# Reading a nanobody interface, swap by swap

The target is a putative transcriptional regulator from Idiomarinaceae.

Target sequence: MQNAISICKAFGDETRMQIMLMLFSAEELCVCELTAALDLSQPKISRHINILRGANLVESERRGQWMFYRIASSAPAWVDALLQSEQTQFGPALMRANERLSGMASRPSCC

Starting nanobody, numbered sequentially along its chain: EVQLVESGGGLVQAGGSLRLSCVASGIITRINAMAWYRQPPGNERDWVATIRRSRTTYADSVKGRFTVSRDNAKNTLYLQMNSLEPEDTATYYCWDAFYQIWGQGTLVTVSS

The predicted pose of the binder on its target:
């Protein structure tokens, strides 16, 4: 039950909710993809990612010099259910974020 | 642009099986979360199942009867439907969560 409070606190931010929804839909993203998609600075995105990692909602994987983030496989099923239910409700915001991501010229696997 | 095309729908007797396919066309550069939805006649579109790299989830009404899978080499999403019931009659839609796009749908009719 203590983890549920920290998870709810992590979702209590519009940016962190958007990060989680993007990771749900795209499976994995690196920090530069998140900064482009959400139109925020890299230090701000990194700070939000660290909060989500501290809540065990996000995990990382190093591939070469790049760090990829995804929803933690250990995240509780109710988190997955929440993100599933919010997919179409946040549709316009996700479409805008995906437009910015697609607009990254010569987008490599991670920048 | 990415387009989704469903196929495999048709008329089937209760207790029967069908396999639906959803082929994604266009430039596909990543593996995305994808889902099946269905819209019974005269009703709203309901979620059926979602497939992600780490996890596959199902609506309670289809658990144990439906299986979602995908073949990334063919950019194809499948829905295997077993033990079909008349209540499964609906137009079935493929959804890509990243591109936020729907297919045109394929009709499944389950007769009693």

Every structure and binding outcome here comes from computation, and none from experiment.

## The CDR2 and CDR3 loops

If the binder has glutamate in place of Arg52, does predicted binding suffer?

Result: Yes, severely. Arg52, in CDR2, lies against the target's Phe24 and Glu27 and forms a salt bridge with its Asp80. Glutamate brings a negative charge to this acidic patch, which probably explains why the candidate cannot be placed reliably on the target. The starting sequence remains the working design.

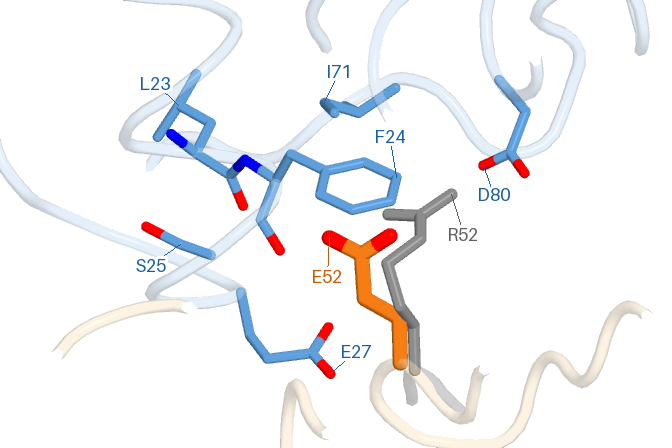
Glutamate (orange) in place of Arg52 (gray), overlaid on the earlier pose, with target residues including Phe24, Glu27 and Asp80 in blue. Dashes in these pictures mark polar contacts in a single prediction; the discussion ignores those that don't recur across predictions.

Do leucine in place of Ala97 and arginine in place of Gln100 make a better or a worse binder?

Result: A far worse one, by prediction. In CDR3, Ala97 rests against the target's Ser25, and Gln100 against its helical Leu94 and Met95. The candidate has no dependable pose, and this pair alone cannot tell us which swap is responsible.

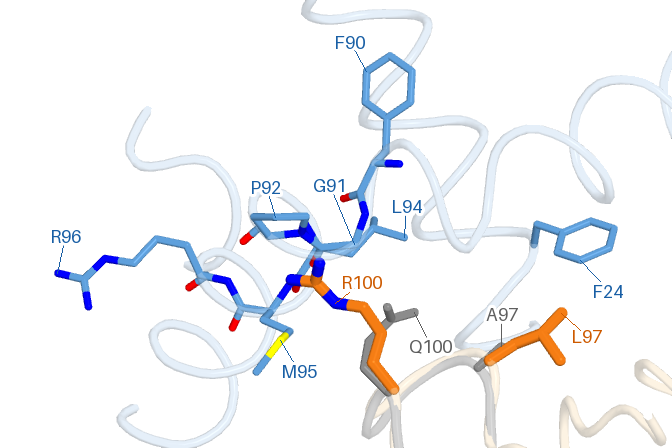
Leucine in place of Ala97 and arginine in place of Gln100, overlaid on the earlier pose near target Phe24, Leu94 and Met95.

Which way does modelled binding move with only arginine in place of Gln100?

Result: Sharply downward. Glutamine's contact with target Leu94 and Met95 gives way to an uncertain placement of the whole binder. Arginine is enough to do the damage in this background, though the contacts do not show why.

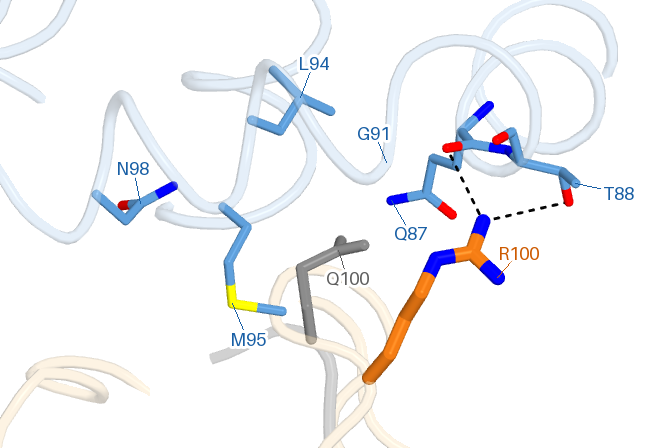
Arginine in place of Gln100, with target Gln87, Leu94 and Met95.

## CDR1 and the neighboring loops

With asparagine in place of Ile31, does predicted binding suffer?

Result: No, it holds steady. Either side chain at this CDR1 position only grazes the target's Ala26 and Glu27, so trading a greasy group for a polar one apparently costs little. The working design keeps isoleucine.

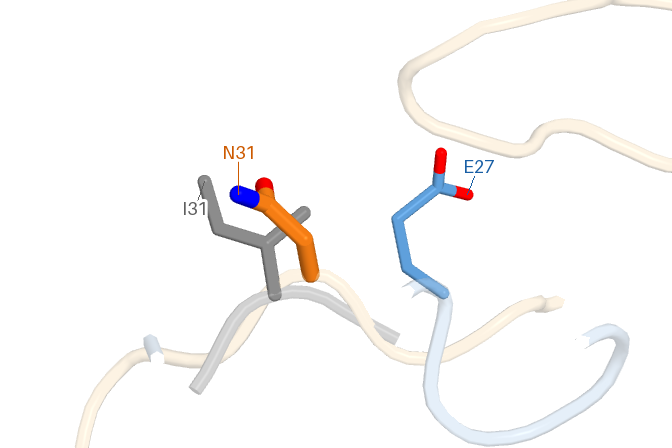
Asparagine in place of Ile31, beside target Glu27.

Is the binder better or worse with lysine in place of Arg30 and asparagine in place of Phe98?

Result: Much worse in the model, with no trustworthy pose. Arg30 in CDR1 forms a salt bridge with target Glu33. Phe98 in CDR3 nestles among target Ser25, Ala26, Asn98 and Leu101. Lysine keeps the charge but offers fewer hydrogen-bonding arrangements, while asparagine gives up a broad aromatic surface. Either loss could matter.

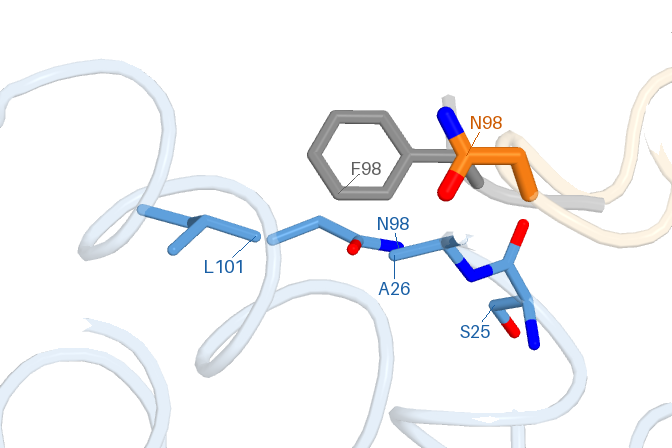
Asparagine in place of Phe98, with target Ser25, Ala26, Asn98 and Leu101.

Where does predicted binding go with asparagine in place of Ile31 and leucine in place of Ala97?

Result: Nowhere; it stays about flat. Asn31 remains on the fringe. Leucine keeps alanine's contact with target Ser25 and also reaches target Phe24 and Gln87, yet the extra contact brings no clear gain. The working design is unchanged.

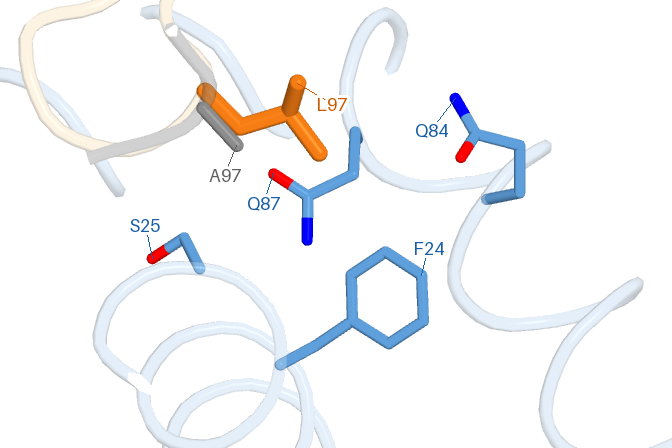
Leucine in place of Ala97, with target Phe24, Ser25, Gln84 and Gln87.

If we put tyrosine in place of Arg55 and threonine in place of Gln100, does computed binding suffer?

Result: Yes, heavily, and the pose becomes uncertain. Arg55 in CDR2 hydrogen-bonds to the backbone of target Ala75 and lies against target Asp80. Tyrosine removes the positive charge near that acid, and threonine may be too short to cover target Leu94 and Met95 as glutamine does. We cannot separate the two effects.

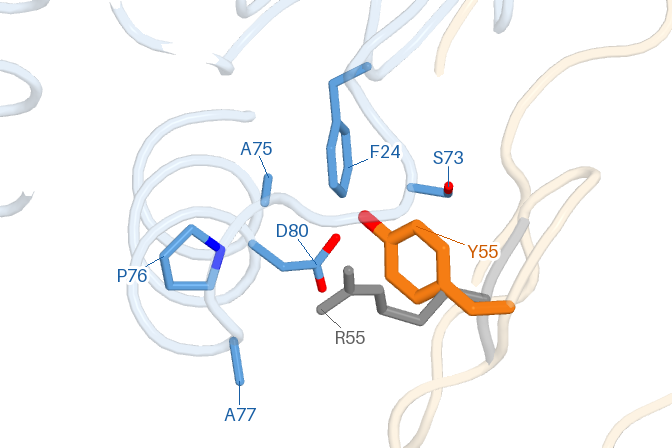
Tyrosine in place of Arg55, overlaid on the earlier pose near target Ser73, Ala75 and Asp80.

Does glycine in place of Tyr99 give a better or a worse binder?

Result: A worse one, the prediction says. Both residues merely brush target Asn98, so contacts do not explain the drop. Perhaps tyrosine helps CDR3 hold its shape.

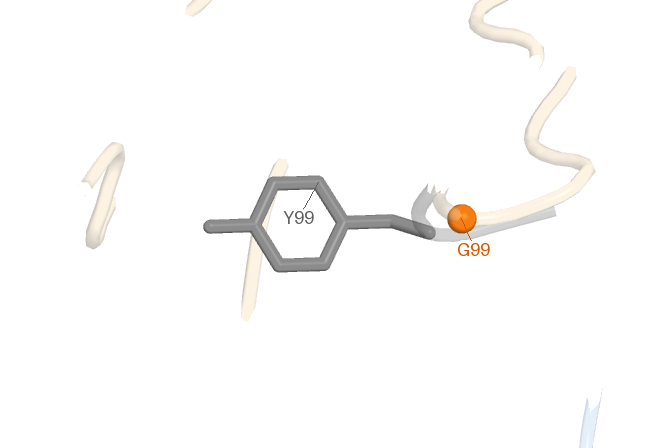
Glycine in place of Tyr99, with no target residue near enough to draw.

## Along the target's helices and acidic loop

In which direction does modelled binding move with isoleucine in place of Thr57 and arginine in place of Gln100?

Result: Upward, and this candidate becomes the working design. Thr57 in CDR2 hardly reaches target Asp80, whereas isoleucine settles against both Asp80 and Gln84 on that helix. Arg100 keeps the contact with target Leu94 and Met95 and adds a hydrogen bond to target Gln87. The binder's Arg52 also gains a salt bridge to target Glu27.

Recall that Arg100 alone does badly. Ile57 is the only difference from that candidate, so its fit plausibly steadies a pose in which arginine is accommodated.

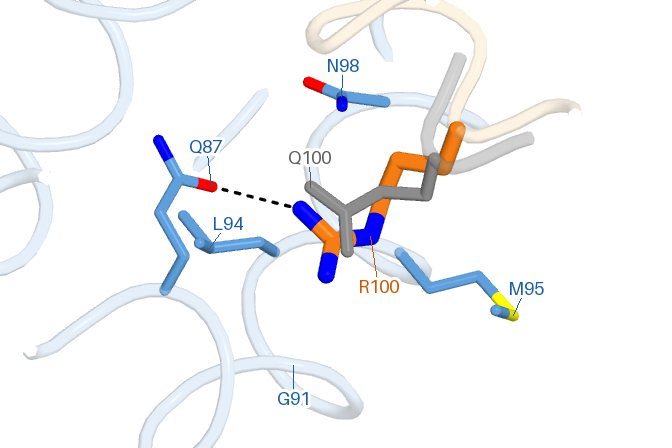
Arginine in place of Gln100, with target Gln87, Gly91, Leu94 and Met95.

Would serine in place of Arg53 hurt predicted binding?

Result: No, it stays level. This CDR2 arginine forms a salt bridge with target Glu28 but also sits near the target's positive Arg63 and Arg70. Serine sheds attraction and repulsion together, keeps the backbone hydrogen bond to target Glu27 and adds another bond to that residue. The changes may roughly cancel, and the working design retains arginine.

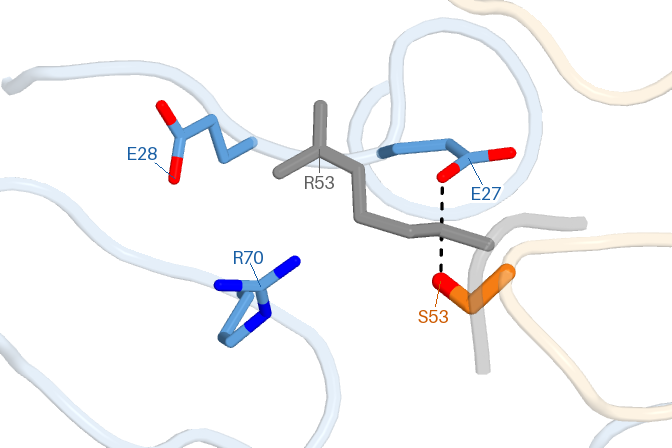
Serine in place of Arg53, with target Glu27, Glu28 and Arg70.

How would you judge valine in place of Ile57: a better binder or a worse one?

Result: A far worse one, as computed. Valine is just one carbon smaller, but it loses target Gln84 and only skims target Asp80. A new contact between binder Trp95 and target Gln87 does not compensate. This spot seems to need isoleucine's reach.

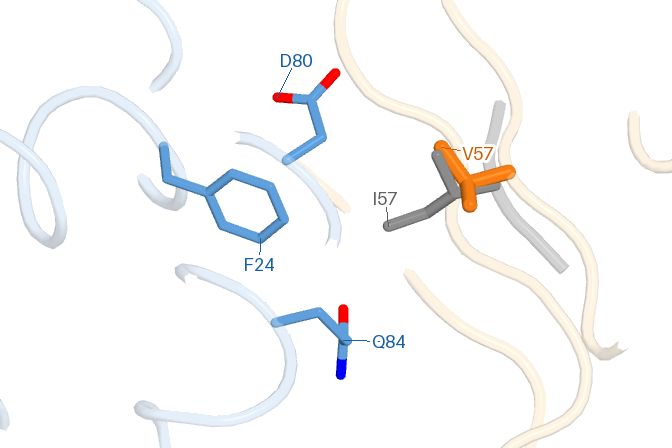
Valine in place of Ile57, with target Phe24, Asp80 and Gln84.

Which way does predicted binding go with serine in place of Thr50?

Result: Steeply downward, leaving no reliable pose. Thr50 in CDR2 hydrogen-bonds to target Gln84 and leans on target Phe24. Serine keeps the hydroxyl but lacks the methyl group, which may both fill space beside the ring and aim the hydrogen bond.

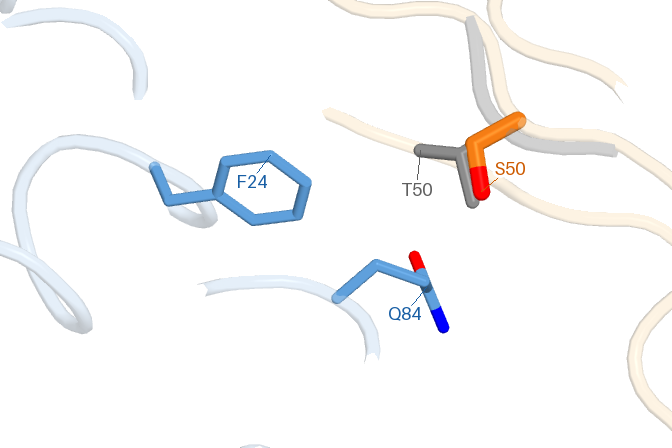
Serine in place of Thr50, overlaid on the earlier pose near target Phe24 and Gln84.

Given isoleucine in place of Tyr99 and threonine in place of Arg100, does modelled binding suffer?

Result: Yes, it does. Position 99 has no lasting target contact either way. Threonine still meets target Met95 but loses Leu94 and the hydrogen bond to Gln87, while binder Ile57 slips off target Gln84. Those losses could account for the decline, though removing tyrosine may contribute. Neither swap is kept.

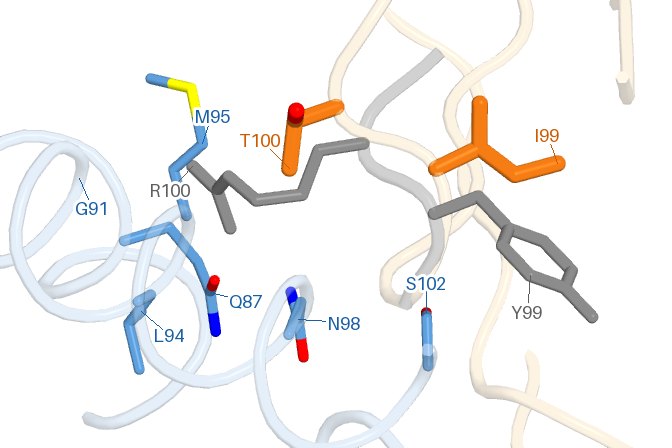
Isoleucine in place of Tyr99 and threonine in place of Arg100, with target Gln87, Leu94, Met95 and Asn98.

## Around the target's Phe24 and Ser25

Do valine in place of Ile57 and serine in place of Ala97 leave us with a better or a worse binder?

Result: A much worse one in the prediction. Valine touches target Asp80 but again misses Gln84. Serine meets target Ser25 as alanine does, and binder Arg100 loses its bond to target Gln87. Valine alone already causes a large drop, so we learn little about serine.

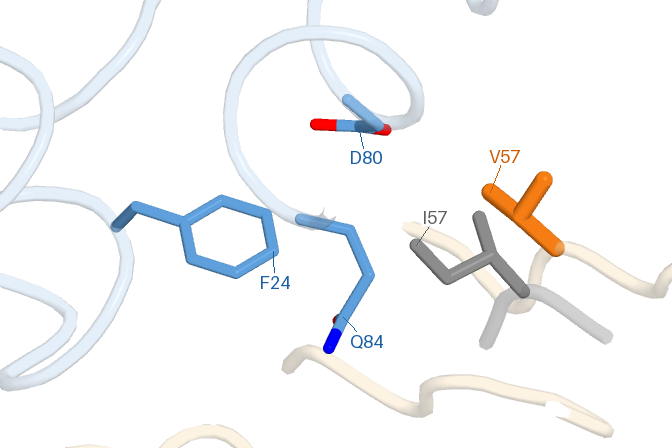
Valine in place of Ile57, beside target Phe24, Asp80 and Gln84.

Where does computed binding move when the current working design takes asparagine in place of Ile31 and leucine in place of Ala97?

Result: Upward, and both swaps are carried forward. Ile31 grazes target Ala26 and Glu27, and asparagine grazes only the latter. Leucine adds target Phe24 to alanine's contact with Ser25. A nonpolar side chain against an aromatic ring is a plausible source of the gain, but neither swap is tested alone here. The same pair is neutral in the starting sequence, so its value appears to depend on having Ile57, Arg100 or both.

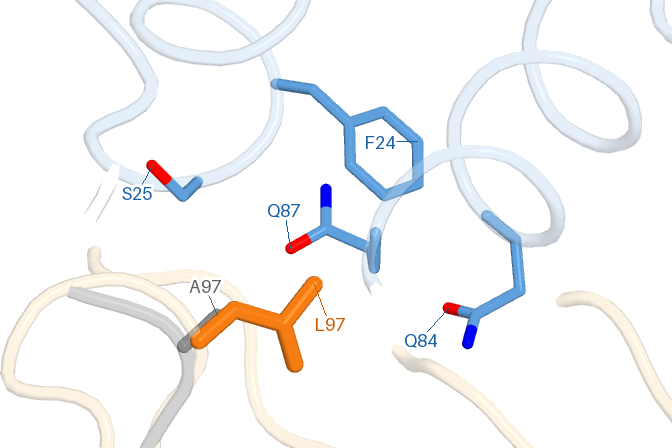
Leucine in place of Ala97, beside target Phe24, Ser25, Gln84 and Gln87.

## The turn of CDR2

If the binder carries aspartate in place of Arg55, does predicted binding suffer?

Result: Yes, greatly. In the working design, Arg55 bonds to the backbone of target Ala75, touches Ala77 and forms a salt bridge with Asp80. With aspartate the pose shifts, and the new acid ends up near the target's negative Glu27. Binder Arg52 loses its bridge to target Asp80, and binder Ala33 its backbone bond to target Ser25. Reversing a charge that faces acidic residues seems to unsettle the wider interface, and arginine stays.

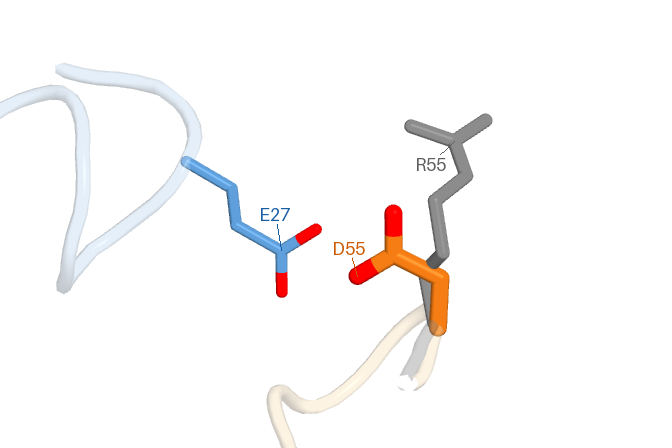
Aspartate in place of Arg55 near target Glu27, with the old binder overlaid on the new pose.

And does glutamate in place of Ser54, next door, make a better or a worse binder?

Result: A better one, by prediction, and it becomes the working design. Neither residue makes a consistent contact with the target. Nearby, binder Arg55 gains a hydrogen bond to the backbone of target Ser73 and leaves Ala77, while binder Arg53 loses its backbone bond to target Glu27. Glutamate might help arrange the neighboring arginines, but the contacts do not establish a cause.

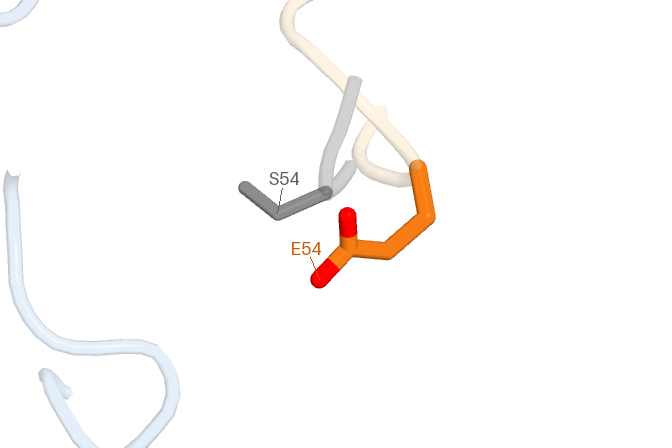
Glutamate in place of Ser54, with no target residue near enough to draw.

## The whole interface

This last candidate is the best overall, with predicted binding far better than the start. It carries Asn31, Glu54, Ile57, Leu97 and Arg100.

Final sequence: EVQLVESGGGLVQAGGSLRLSCVASGIITRNNAMAWYRQPPGNERDWVATIRRERTIYADSVKGRFTVSRDNAKNTLYLQMNSLEPEDTATYYCWDLFYRIWGQGTLVTVSS

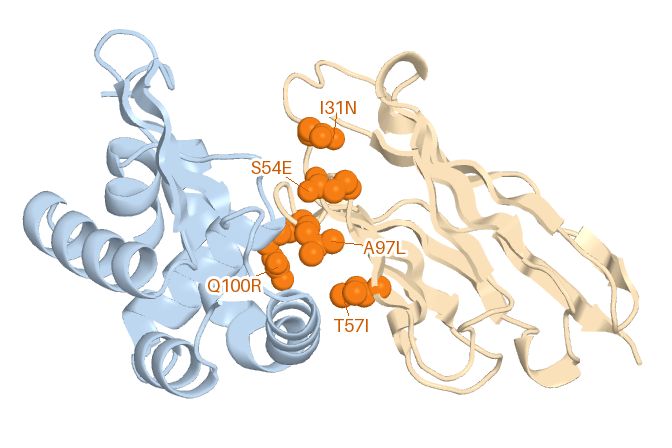
The final complex, with the target pale blue, the binder pale orange and the side chains that differ from the start as orange spheres.

So what does this target want? Around its Asp80, the predictions favor positive side chains, namely the binder's Arg52 and Arg55. Around its Gln84, they favor a close fit from binder Thr50 and Ile57, alongside the framework's Tyr37 and Trp47, which are never varied.

By the target's Phe24 and Ser25, the favored design places nonpolar Leu97, next to Phe98 and a backbone hydrogen bond from Ala33. Its Arg30 pairs with target Glu33, and its long Arg100 covers target Leu94 and Met95. Arg100 does well only alongside Ile57, and the pair of Asn31 and Leu97 helps only in the design that has both. Binder position 31 tolerates isoleucine or asparagine, and position 53 arginine or serine.

The predictions argue against acids at binder positions 52 and 55, although they favor glutamate at 54, which has no steady target contact. They also argue against trimming even one carbon from Thr50 or Ile57, and against exchanging Tyr99 for glycine, however little it touches the target.